Client: The target is a lysozyme inhibitor LprI family protein from Burkholderiales, and the binder is a minibinder of 86 residues. These are the two sequences I start from.

Target: MRCTLLALATVSIVTLSHAKVDCKKAMTTLDINACAQADFEVVEKKLNDTYRRVMKSLSKPDEGLAYAEIKKGLIEAQRAWVVFRQKDCDAYYTLHASGTIRTVMYIGCMQNHAEQRIKALEEYAL
Starting design: VKEKLEKIKEEVKIGEEAEEELINVPEGKEEEEFFEKYEKKVKELIKEFEEFKKKYENDPELLEDIEILSFKIGNLYDMFVIMPPQ

A model of the two together, with the target as the first chain:
Amino acid sequence: MRCTLLALATVSIVTLSHAKVDCKKAMTTLDINACAQADFEVVEKKLNDTYRRVMKSLSKPDEGLAYAEIKKGLIEAQRAWVVFRQKDCDAYYTLHASGTIRTVMYIGCMQNHAEQRIKALEEYAL
Amino acid sequence: VKEKLEKIKEEVKIGEEAEEELINVPEGKEEEEFFEKYEKKVKELIKEFEEFKKKYENDPELLEDIEILSFKIGNLYDMFVIMPPQ
Repeated sequence: MRCTLLALATVSIVTLSHAKVDCKKAMTTLDINACAQADFEVVEKKLNDTYRRVMKSLSKPDEGLAYAEIKKGLIEAQRAWVVFRQKDCDAYYTLHASGTIRTVMYIGCMQNHAEQRIKALEEYAL
Repeated sequence: VKEKLEKIKEEVKIGEEAEEELINVPEGKEEEEFFEKYEKKVKELIKEFEEFKKKYENDPELLEDIEILSFKIGNLYDMFVIMPPQ
């Protein structure tokens, strides 16, 4: 039971290196992207925390068949959603293919989807 | 440099294809083995990518690729490491 909370620290292994950037004054492409990445990481953590919380709430043993059916459907929906977000944002990245802003547009796409998904998942959390 | 970058990109593509294939994997033991396989592969990919990133993070020709790969690898981590029941 020692370190399940520390599993959240391992997510930082896959995150981009964050420059120590004042995001209120970010003006270069490098700084803007770093700030967008930091914002995304906060939202992505909230998404994963929300998903796990909802899965726990649906796993309670005296909830009957309705919770089991909801949980199964939501697991399948979340897996499909991860694939959908990835493809949607890849297409969005291609739309901006000739611009220096295509990376920040991609990050924004990923974040916007995560924010919408959080709201949808919270409908299941009573 | 370029050969190693392309290897990482291919590993990411393989992981993304596995995400798509997951909807066809039967529930139960087959599903558990699928997640165990790709959890291992994703953790190995992260280690390889972090070594690559540390070596080349200041190379402006590689910066965009590194940034995008970080997000794609993060997405694979979410699917195969975070989302499965612990």

How does the starting design sit on the target?

Consultant: Every structure and every outcome we discuss is computed; none of it is measured in a laboratory. In the model, the binder lays helices 1 and 3 against the target's helices, with a smaller contribution from helix 2. On helix 1, the binder's Glu20 pairs with the target's Lys87, and Leu22 packs against the target's Arg79. On helix 2, Glu31 pairs with that same arginine and Phe35 packs on it. Helix 3 brings an oily stretch: Ile68 lies on the target's Tyr93 and Tyr106, Phe71 reaches Phe40 and Ile107, and Met79 covers Arg79 and Val82. Among these, Glu64 pairs with the target's Arg102 and Lys72 with its Asp90.

Client: Take helix 3 first. Will the target be bound less tightly after p.Glu67Phe and p.Asp78Tyr?

Consultant: No, about equally tightly, by prediction, so the starting design remains the best design so far. Glu67 packs only on the target's Thr103, while Phe67 spreads over Leu30, Asn33, Ala34 and Gln37 as well. Asp78 hydrogen-bonds to the target's Asn48 but sits near the like-charged Glu44; Tyr78 packs on Asn48, Gln78 and Val82. The added contact brings no predicted gain, and the contacts don't say why.

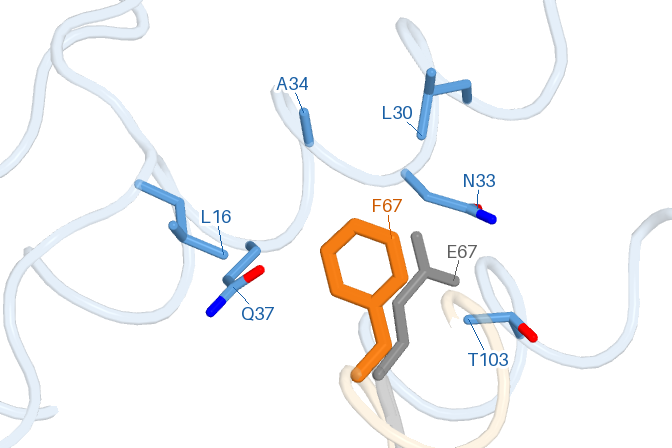
p.Glu67Phe in close-up, with the old side chain gray, the new one orange, and the target's Leu16, Leu30, Asn33, Ala34, Gln37 and Thr103 blue. In every panel, a dashed line is a polar contact in that particular model; the text counts only contacts that most of the models share.

Client: p.Glu57Tyr and p.Gln86Tyr, both in loops: good idea or bad idea for binding?

Consultant: Neither, really. Predicted binding holds steady, and neither mutation is kept. Glu57 has no lasting contact with the target, and Tyr57 finds none either. Gln86, at the binder's tail end, only grazes the target's Arg52, and Tyr86 loses even that. An aromatic ring can add grip only where it has a surface to lie on, which probably explains the flat result.

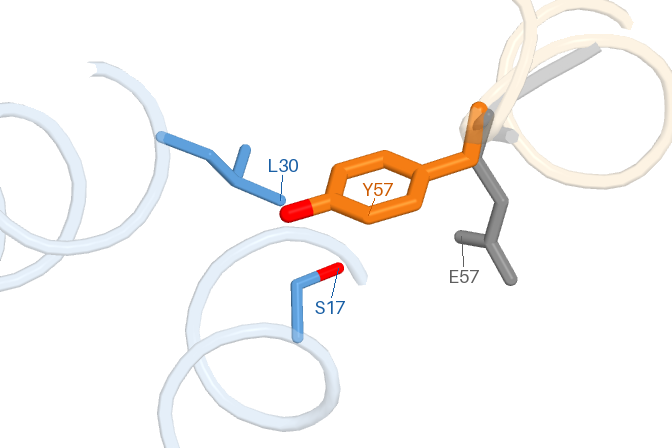
Close-up of p.Glu57Tyr, with the target's Ser17 and Leu30.

Client: If p.Phe35Ile and p.Ile46Leu, both on helix 2, were the only differences from the best design so far, would binding remain the same?

Consultant: No, it is predicted to increase, and by a large margin. Both mutations are carried forward. The contacts don't account for this: Phe35 packs on the target's Arg79, whereas Ile35 only brushes it, and position 46 is clear of the target before and after. The one gain is elsewhere, where the binder's Glu27 now packs on the target's Lys72. Because the two mutations arrive together, the credit can't be divided between them.

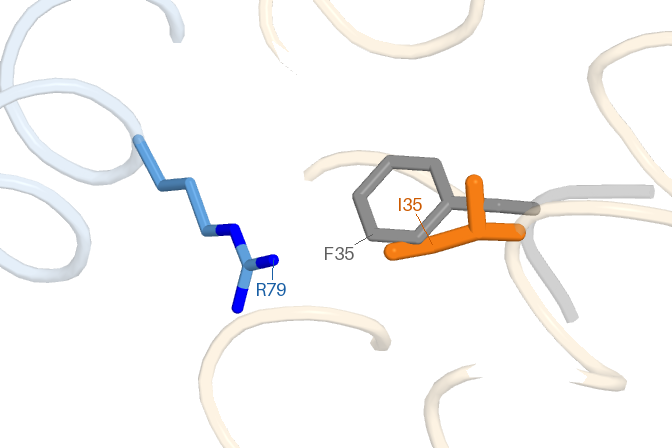
Close-up of p.Phe35Ile beside the target's Arg79.

Client: On helix 1, will the target be bound less tightly after p.Glu16Arg and p.Glu19Asp?

Consultant: Yes, far less tightly, according to the prediction, so both are dropped. Before the change, Glu16 sits near the target's Asp90, a like charge, and Glu19 lightly touches Val82 and Val83. Afterwards the model can't place the binder with any confidence, so there are no new contacts to read. On charge alone, Arg16 ought to suit Asp90, so the drop isn't explained, and this pair can't show which mutation is at fault.

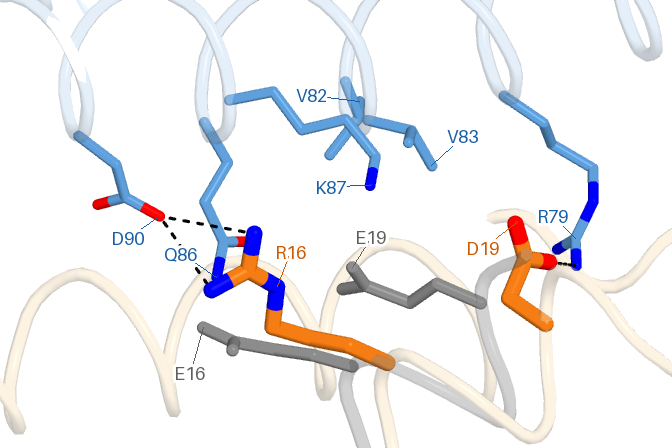
Close-up of p.Glu16Arg and p.Glu19Asp, with the target's Arg79, Val82, Val83, Gln86, Lys87 and Asp90.

Client: p.Glu16Asn by itself: good idea or bad idea for binding?

Consultant: Neither; predicted binding stays level, and Glu16 is retained. Asn16 has no charge, so the repulsion with the target's Asp90 goes, and it gains a hydrogen bond to the target's Gln86. That looks like an improvement on paper, yet the prediction doesn't move. The likely reading is that this spot contributes little to the interface.

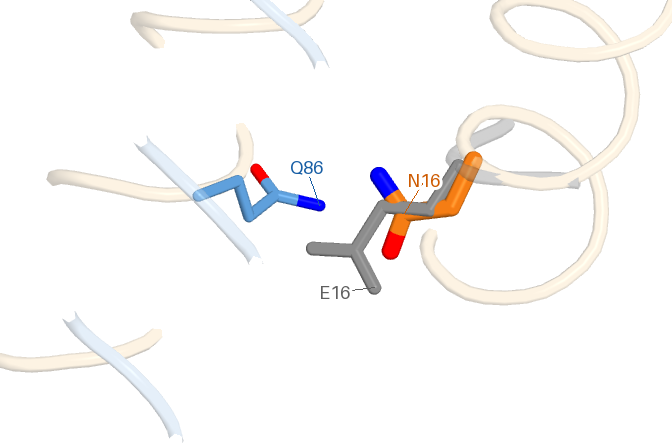
Close-up of p.Glu16Asn, with the target's Gln86.

Client: If p.Glu64Arg, on helix 3, were the only difference from the best design so far, would binding remain the same?

Consultant: No, it is predicted to fall sharply, and the mutation is rejected. Glu64 forms a salt bridge with the target's Arg102 and hydrogen bonds to Tyr93 and Thr103. Arg64 would put a positive charge where the target already has one, and the model no longer finds a dependable placement. Swapping attraction for repulsion is the probable cause.

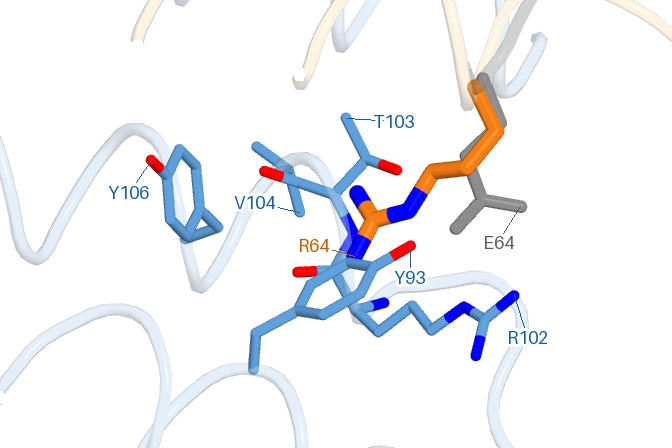
Close-up of p.Glu64Arg, laid onto the earlier design's pose, with the target's Tyr93, Arg102, Thr103, Val104 and Tyr106.

Client: Will the target be bound less tightly after p.Ile23Leu, on helix 1?

Consultant: No, more tightly, by prediction, and the gain is a clear one. Leu23 joins the best design so far. Ile23 makes only light contact with the target's Ala80 and Val83, while Leu23 packs properly on both and on Arg79 too. The two side chains are equally oily and the same size but branch differently, so the benefit probably comes from a better fit against this greasy patch.

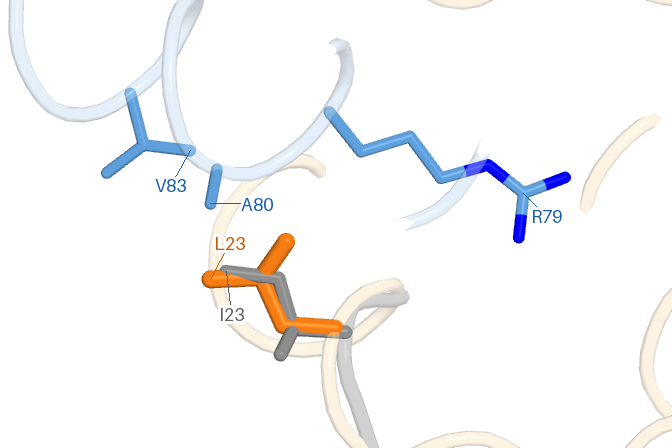
Close-up of p.Ile23Leu, with the target's Arg79, Ala80 and Val83.

Client: p.Glu19Asp again, now with p.Glu50Pro on helix 2: good idea or bad idea for binding?

Consultant: Bad idea; predicted binding drops heavily, and neither mutation is kept. Glu19 hydrogen-bonds to the target's Gln86, while Asp19 makes a salt bridge with Arg79, which by itself sounds attractive. But the whole binder shifts, and the neighboring Glu20 loses its hold on the target's Val83 and Lys87. Position 50 never touches the target, though proline tends to disturb a helix, so either mutation could be responsible.

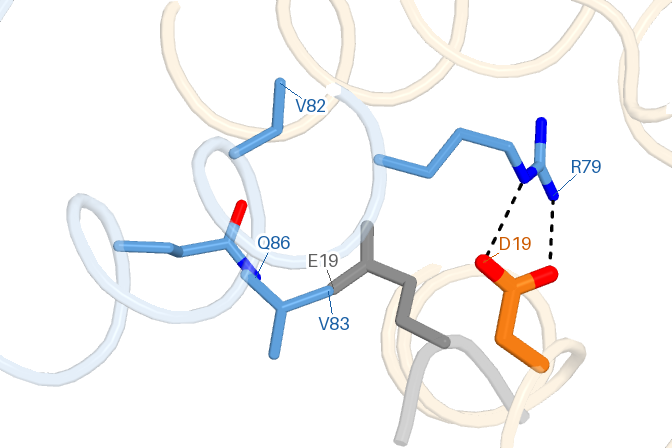
Close-up of p.Glu19Asp, with the target's Arg79, Val82, Val83 and Gln86.

Client: If p.Leu22Glu, on helix 1, were the only difference from the best design so far, would binding remain the same?

Consultant: No, it is predicted to decrease a great deal, so Leu22 stays. Leu22 packs on the target's Arg79. Glu22 still packs there and adds a salt bridge, so the local contacts alone would suggest the opposite result. Nearby, the binder's Glu20 loses its packing on Val83 and Lys87. One plausible reason is that placing a charge in an oily position costs more than the new salt bridge returns.

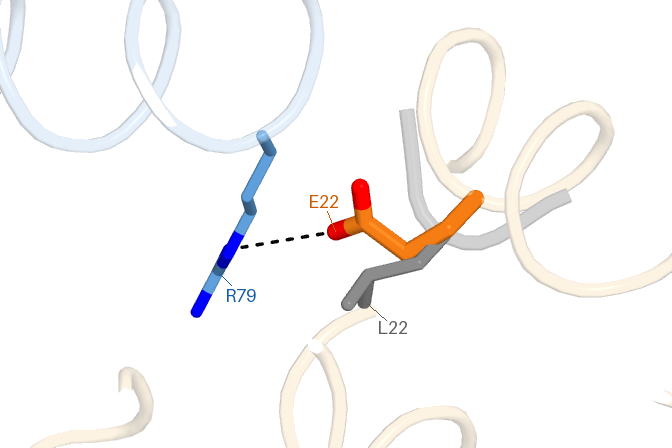
Close-up of p.Leu22Glu beside the target's Arg79.

Client: Will the target be bound less tightly after p.Glu20Lys, on helix 1, and p.Gln86Leu, in the tail?

Consultant: Yes, less tightly, the model predicts, and both are set aside. Glu20 packs on the target's Val83 and Lys87 and forms a salt bridge with that lysine. Lys20 leaves two positive charges facing each other. Position 86 just grazes the target's Arg52 either way. Lost charge pairing at position 20 is the likelier reason, although the two mutations aren't separated here.

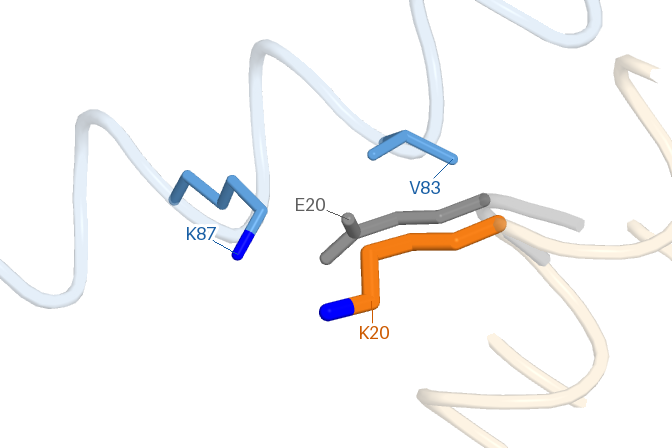
Close-up of p.Glu20Lys, with the target's Val83 and Lys87.

Client: p.Glu20Val on helix 1 with p.Ile68Asn on helix 3: good idea or bad idea for binding?

Consultant: Bad idea; binding is predicted to drop steeply, and the best design so far is unchanged. Val20 can't form the salt bridge with the target's Lys87 and touches Val83 only lightly. Ile68 packs on the target's Tyr93 and Tyr106, whereas Asn68 hardly meets Tyr93. An oily residue replaces a useful charge at one site, and a polar one replaces a useful oily residue at the other. Both probably hurt, but their shares are unknown.

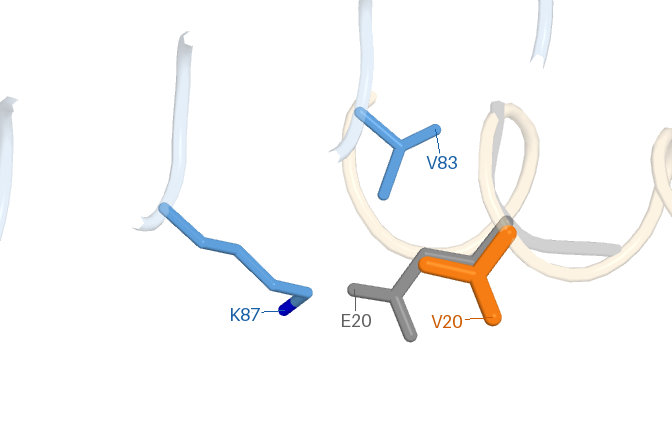
Close-up of p.Glu20Val, with the target's Val83 and Lys87.

Client: If p.Ile35Pro, on helix 2, were the only difference from the best design so far, would binding remain the same?

Consultant: No, it is predicted to decrease, so Ile35 is retained. Ile35 itself has only slight contact with the target's Arg79, and Pro35 has none. Around it, the salt bridge to Arg79 passes from the binder's Glu31 to its Glu30, and Glu20 no longer packs on Val83. Since proline fits poorly inside a helix, the harm likely comes through the binder's own shape.

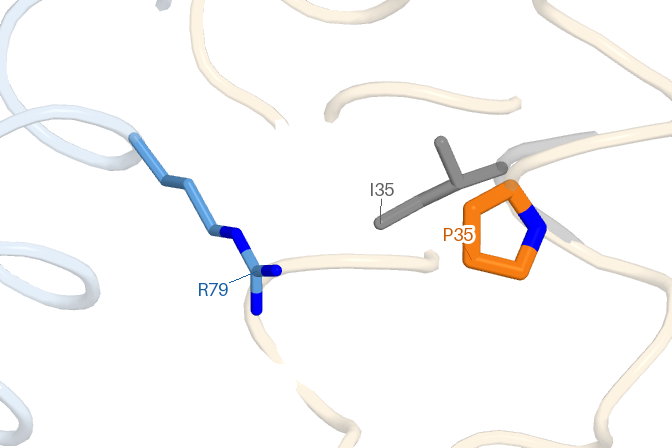
Close-up of p.Ile35Pro beside the target's Arg79.

Client: Will the target be bound less tightly after p.Met79Tyr, on helix 3?

Consultant: Yes, much less tightly, by prediction, and Met79 stays. Met79 packs on the target's Arg79 and Val82, and so does Tyr79, so the direct contacts don't explain the size of the drop. Elsewhere, the binder's Glu64 stops packing on Arg102 and Asp78 loses a salt bridge with Arg85. Tyrosine is bulkier and more rigid than methionine, which may be what this site doesn't accommodate.

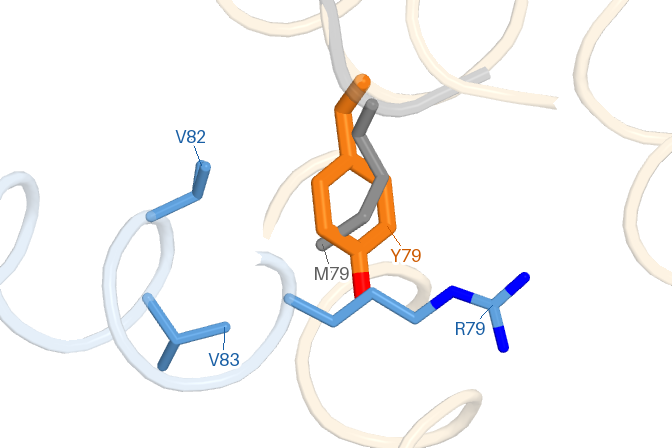
Close-up of p.Met79Tyr, with the target's Arg79, Val82 and Val83.

Client: p.Glu16Gln, back on helix 1: good idea or bad idea for binding?

Consultant: Neither one; binding is predicted to hold steady, and Glu16 is left in place. Glu16 packs on the target's Gln86 with Asp90 close by. Gln16 keeps that packing, adds a hydrogen bond to Gln86 and sheds the like charge. As with asparagine, removing the repulsion doesn't change the prediction, which again suggests a site of minor importance.

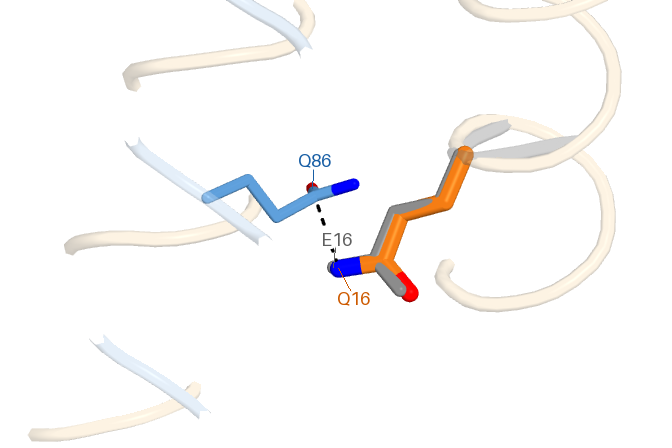
Close-up of p.Glu16Gln, with the target's Gln86.

Client: If p.Phe71Trp, on helix 3, were the only difference from the best design so far, would binding remain the same?

Consultant: No, it is predicted to decrease, and the mutation isn't adopted. Phe71 packs among the target's Gln37, Phe40, Tyr106 and Ile107. Trp71 keeps all of these and adds Thr103, so contact isn't what is missing. Tryptophan is the larger side chain, and this pocket may simply have no comfortable room for it.

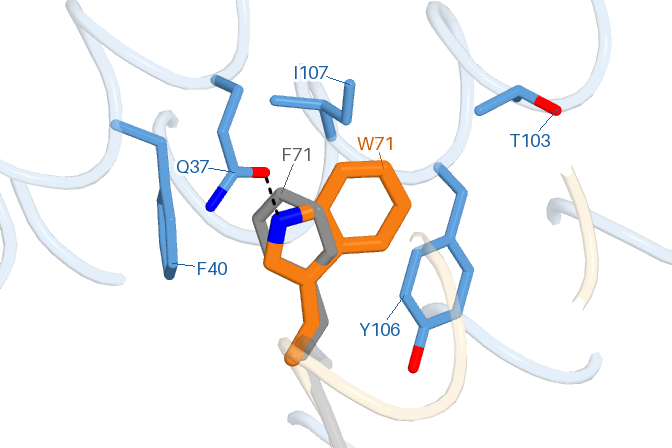
Close-up of p.Phe71Trp, with the target's Gln37, Phe40, Thr103, Tyr106 and Ile107.

Client: At the same position, will the target be bound less tightly after p.Phe71Ile?

Consultant: No, more tightly, the model predicts, by a clear step. Ile71 is carried forward. It still packs on the target's Phe40, Tyr106 and Ile107, gives up Gln37 and reaches Met110. Next to it, the binder's Ser70 now hydrogen-bonds to Gln37, and Ile68 also packs on Thr103. Some contacts are lost, including Asp78's salt bridge with Arg85. A smaller oily side chain probably suits this pocket better than an aromatic ring.

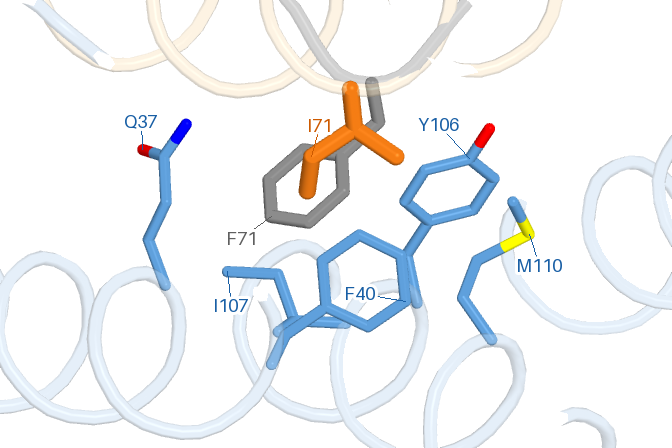
Close-up of p.Phe71Ile, with the target's Gln37, Phe40, Tyr106, Ile107 and Met110.

Client: p.Glu19Asp with nothing else changed: good idea or bad idea for binding?

Consultant: Bad idea; predicted binding falls a long way, and Glu19 is kept. Here the mutation stands alone, so the loss belongs to it. Glu19 lightly touches the target's Val82, Val83 and Gln86, and Asp19 misses only Gln86. Yet the binder shifts, and Met83 loses its side-chain packing on Arg79. The charge is the same and the side chain is shorter, so reach may matter, though such light contacts hardly explain so large an effect.

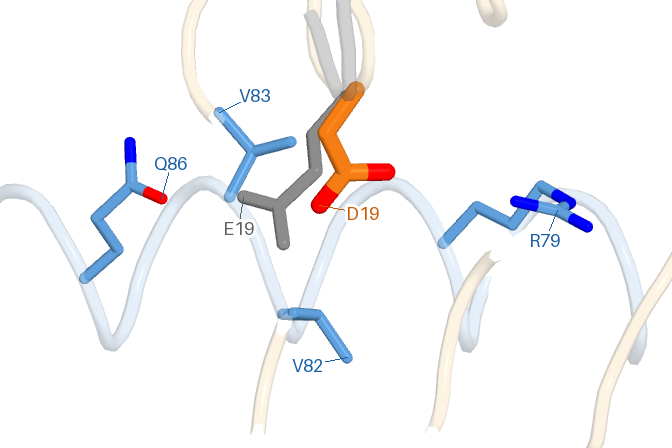
Close-up of p.Glu19Asp as a single mutation, with the target's Arg79, Val82, Val83 and Gln86.

Client: If p.Leu46Arg, on helix 2, were the only difference from the best design so far, would binding remain the same?

Consultant: Yes, it is predicted to remain about the same, so Leu46 stays. Neither side chain has a settled contact with the target. Small gains appear on helix 3, where Glu64 hydrogen-bonds to Tyr93 and Glu67 packs on Thr103, but they don't move the prediction. A position this far from the interface can probably take either an oily or a charged residue.

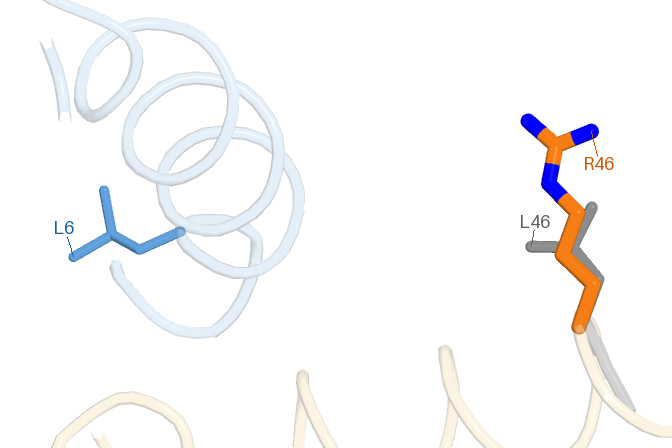
Close-up of p.Leu46Arg, with the target's Leu6.

Client: Which design finishes ahead, then?

Consultant: The one carrying p.Phe35Ile, p.Ile46Leu, p.Ile23Leu and p.Phe71Ile. It is predicted to bind far better than the starting design, and its modelled interface is a confident one. Whether it binds in reality is unknown.

Final design: VKEKLEKIKEEVKIGEEAEEELLNVPEGKEEEEFIEKYEKKVKELLKEFEEFKKKYENDPELLEDIEILSIKIGNLYDMFVIMPPQ

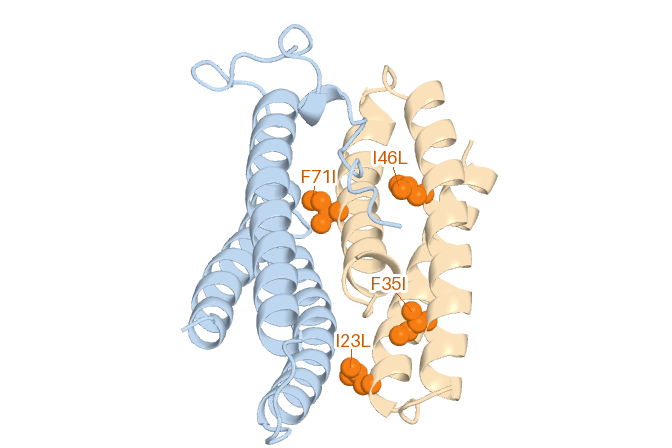
The whole final complex, with the target pale blue, the binder pale orange, and the side chains that differ from the start shown as orange spheres.

Client: What does this target want from a binder?

Consultant: The predictions favor compact, flexible oily side chains facing the target's own greasy surface. At position 71, against Phe40, Tyr106, Ile107 and Met110, isoleucine is favored over phenylalanine, and phenylalanine over tryptophan. At 23, against Ala80 and Val83, leucine is favored over isoleucine. Leucine at 22 and methionine at 79, both on Arg79, should stay: glutamate at the first and tyrosine at the second are each predicted to be very costly. Ile68, between Tyr93 and Tyr106, probably belongs with them, though its only replacement came alongside another mutation.

Around that core, the target offers positive charges and favors acidic partners. Glu64 facing Arg102 is the clearest case, since arginine there is predicted to be ruinous. Glu20 facing Lys87 appears to follow the same rule, but both of its replacements came with a second mutation. Glu19 should keep its full length, because shortening it to aspartate alone is predicted to do great harm, for reasons the contacts leave open.

Elsewhere there is more freedom. Position 16 tolerates asparagine or glutamine, and 46 accepts arginine. At 35, isoleucine is favored over proline, while its advantage over phenylalanine remains tied to the change at 46. What to avoid is a like charge facing Arg102 or Lys87, a charge in place of Leu22, a bulky ring at 71 or 79, and proline within helix 2. Extra contact is no guarantee either: Trp71 and Glu22 both gain some and are still predicted to bind less well.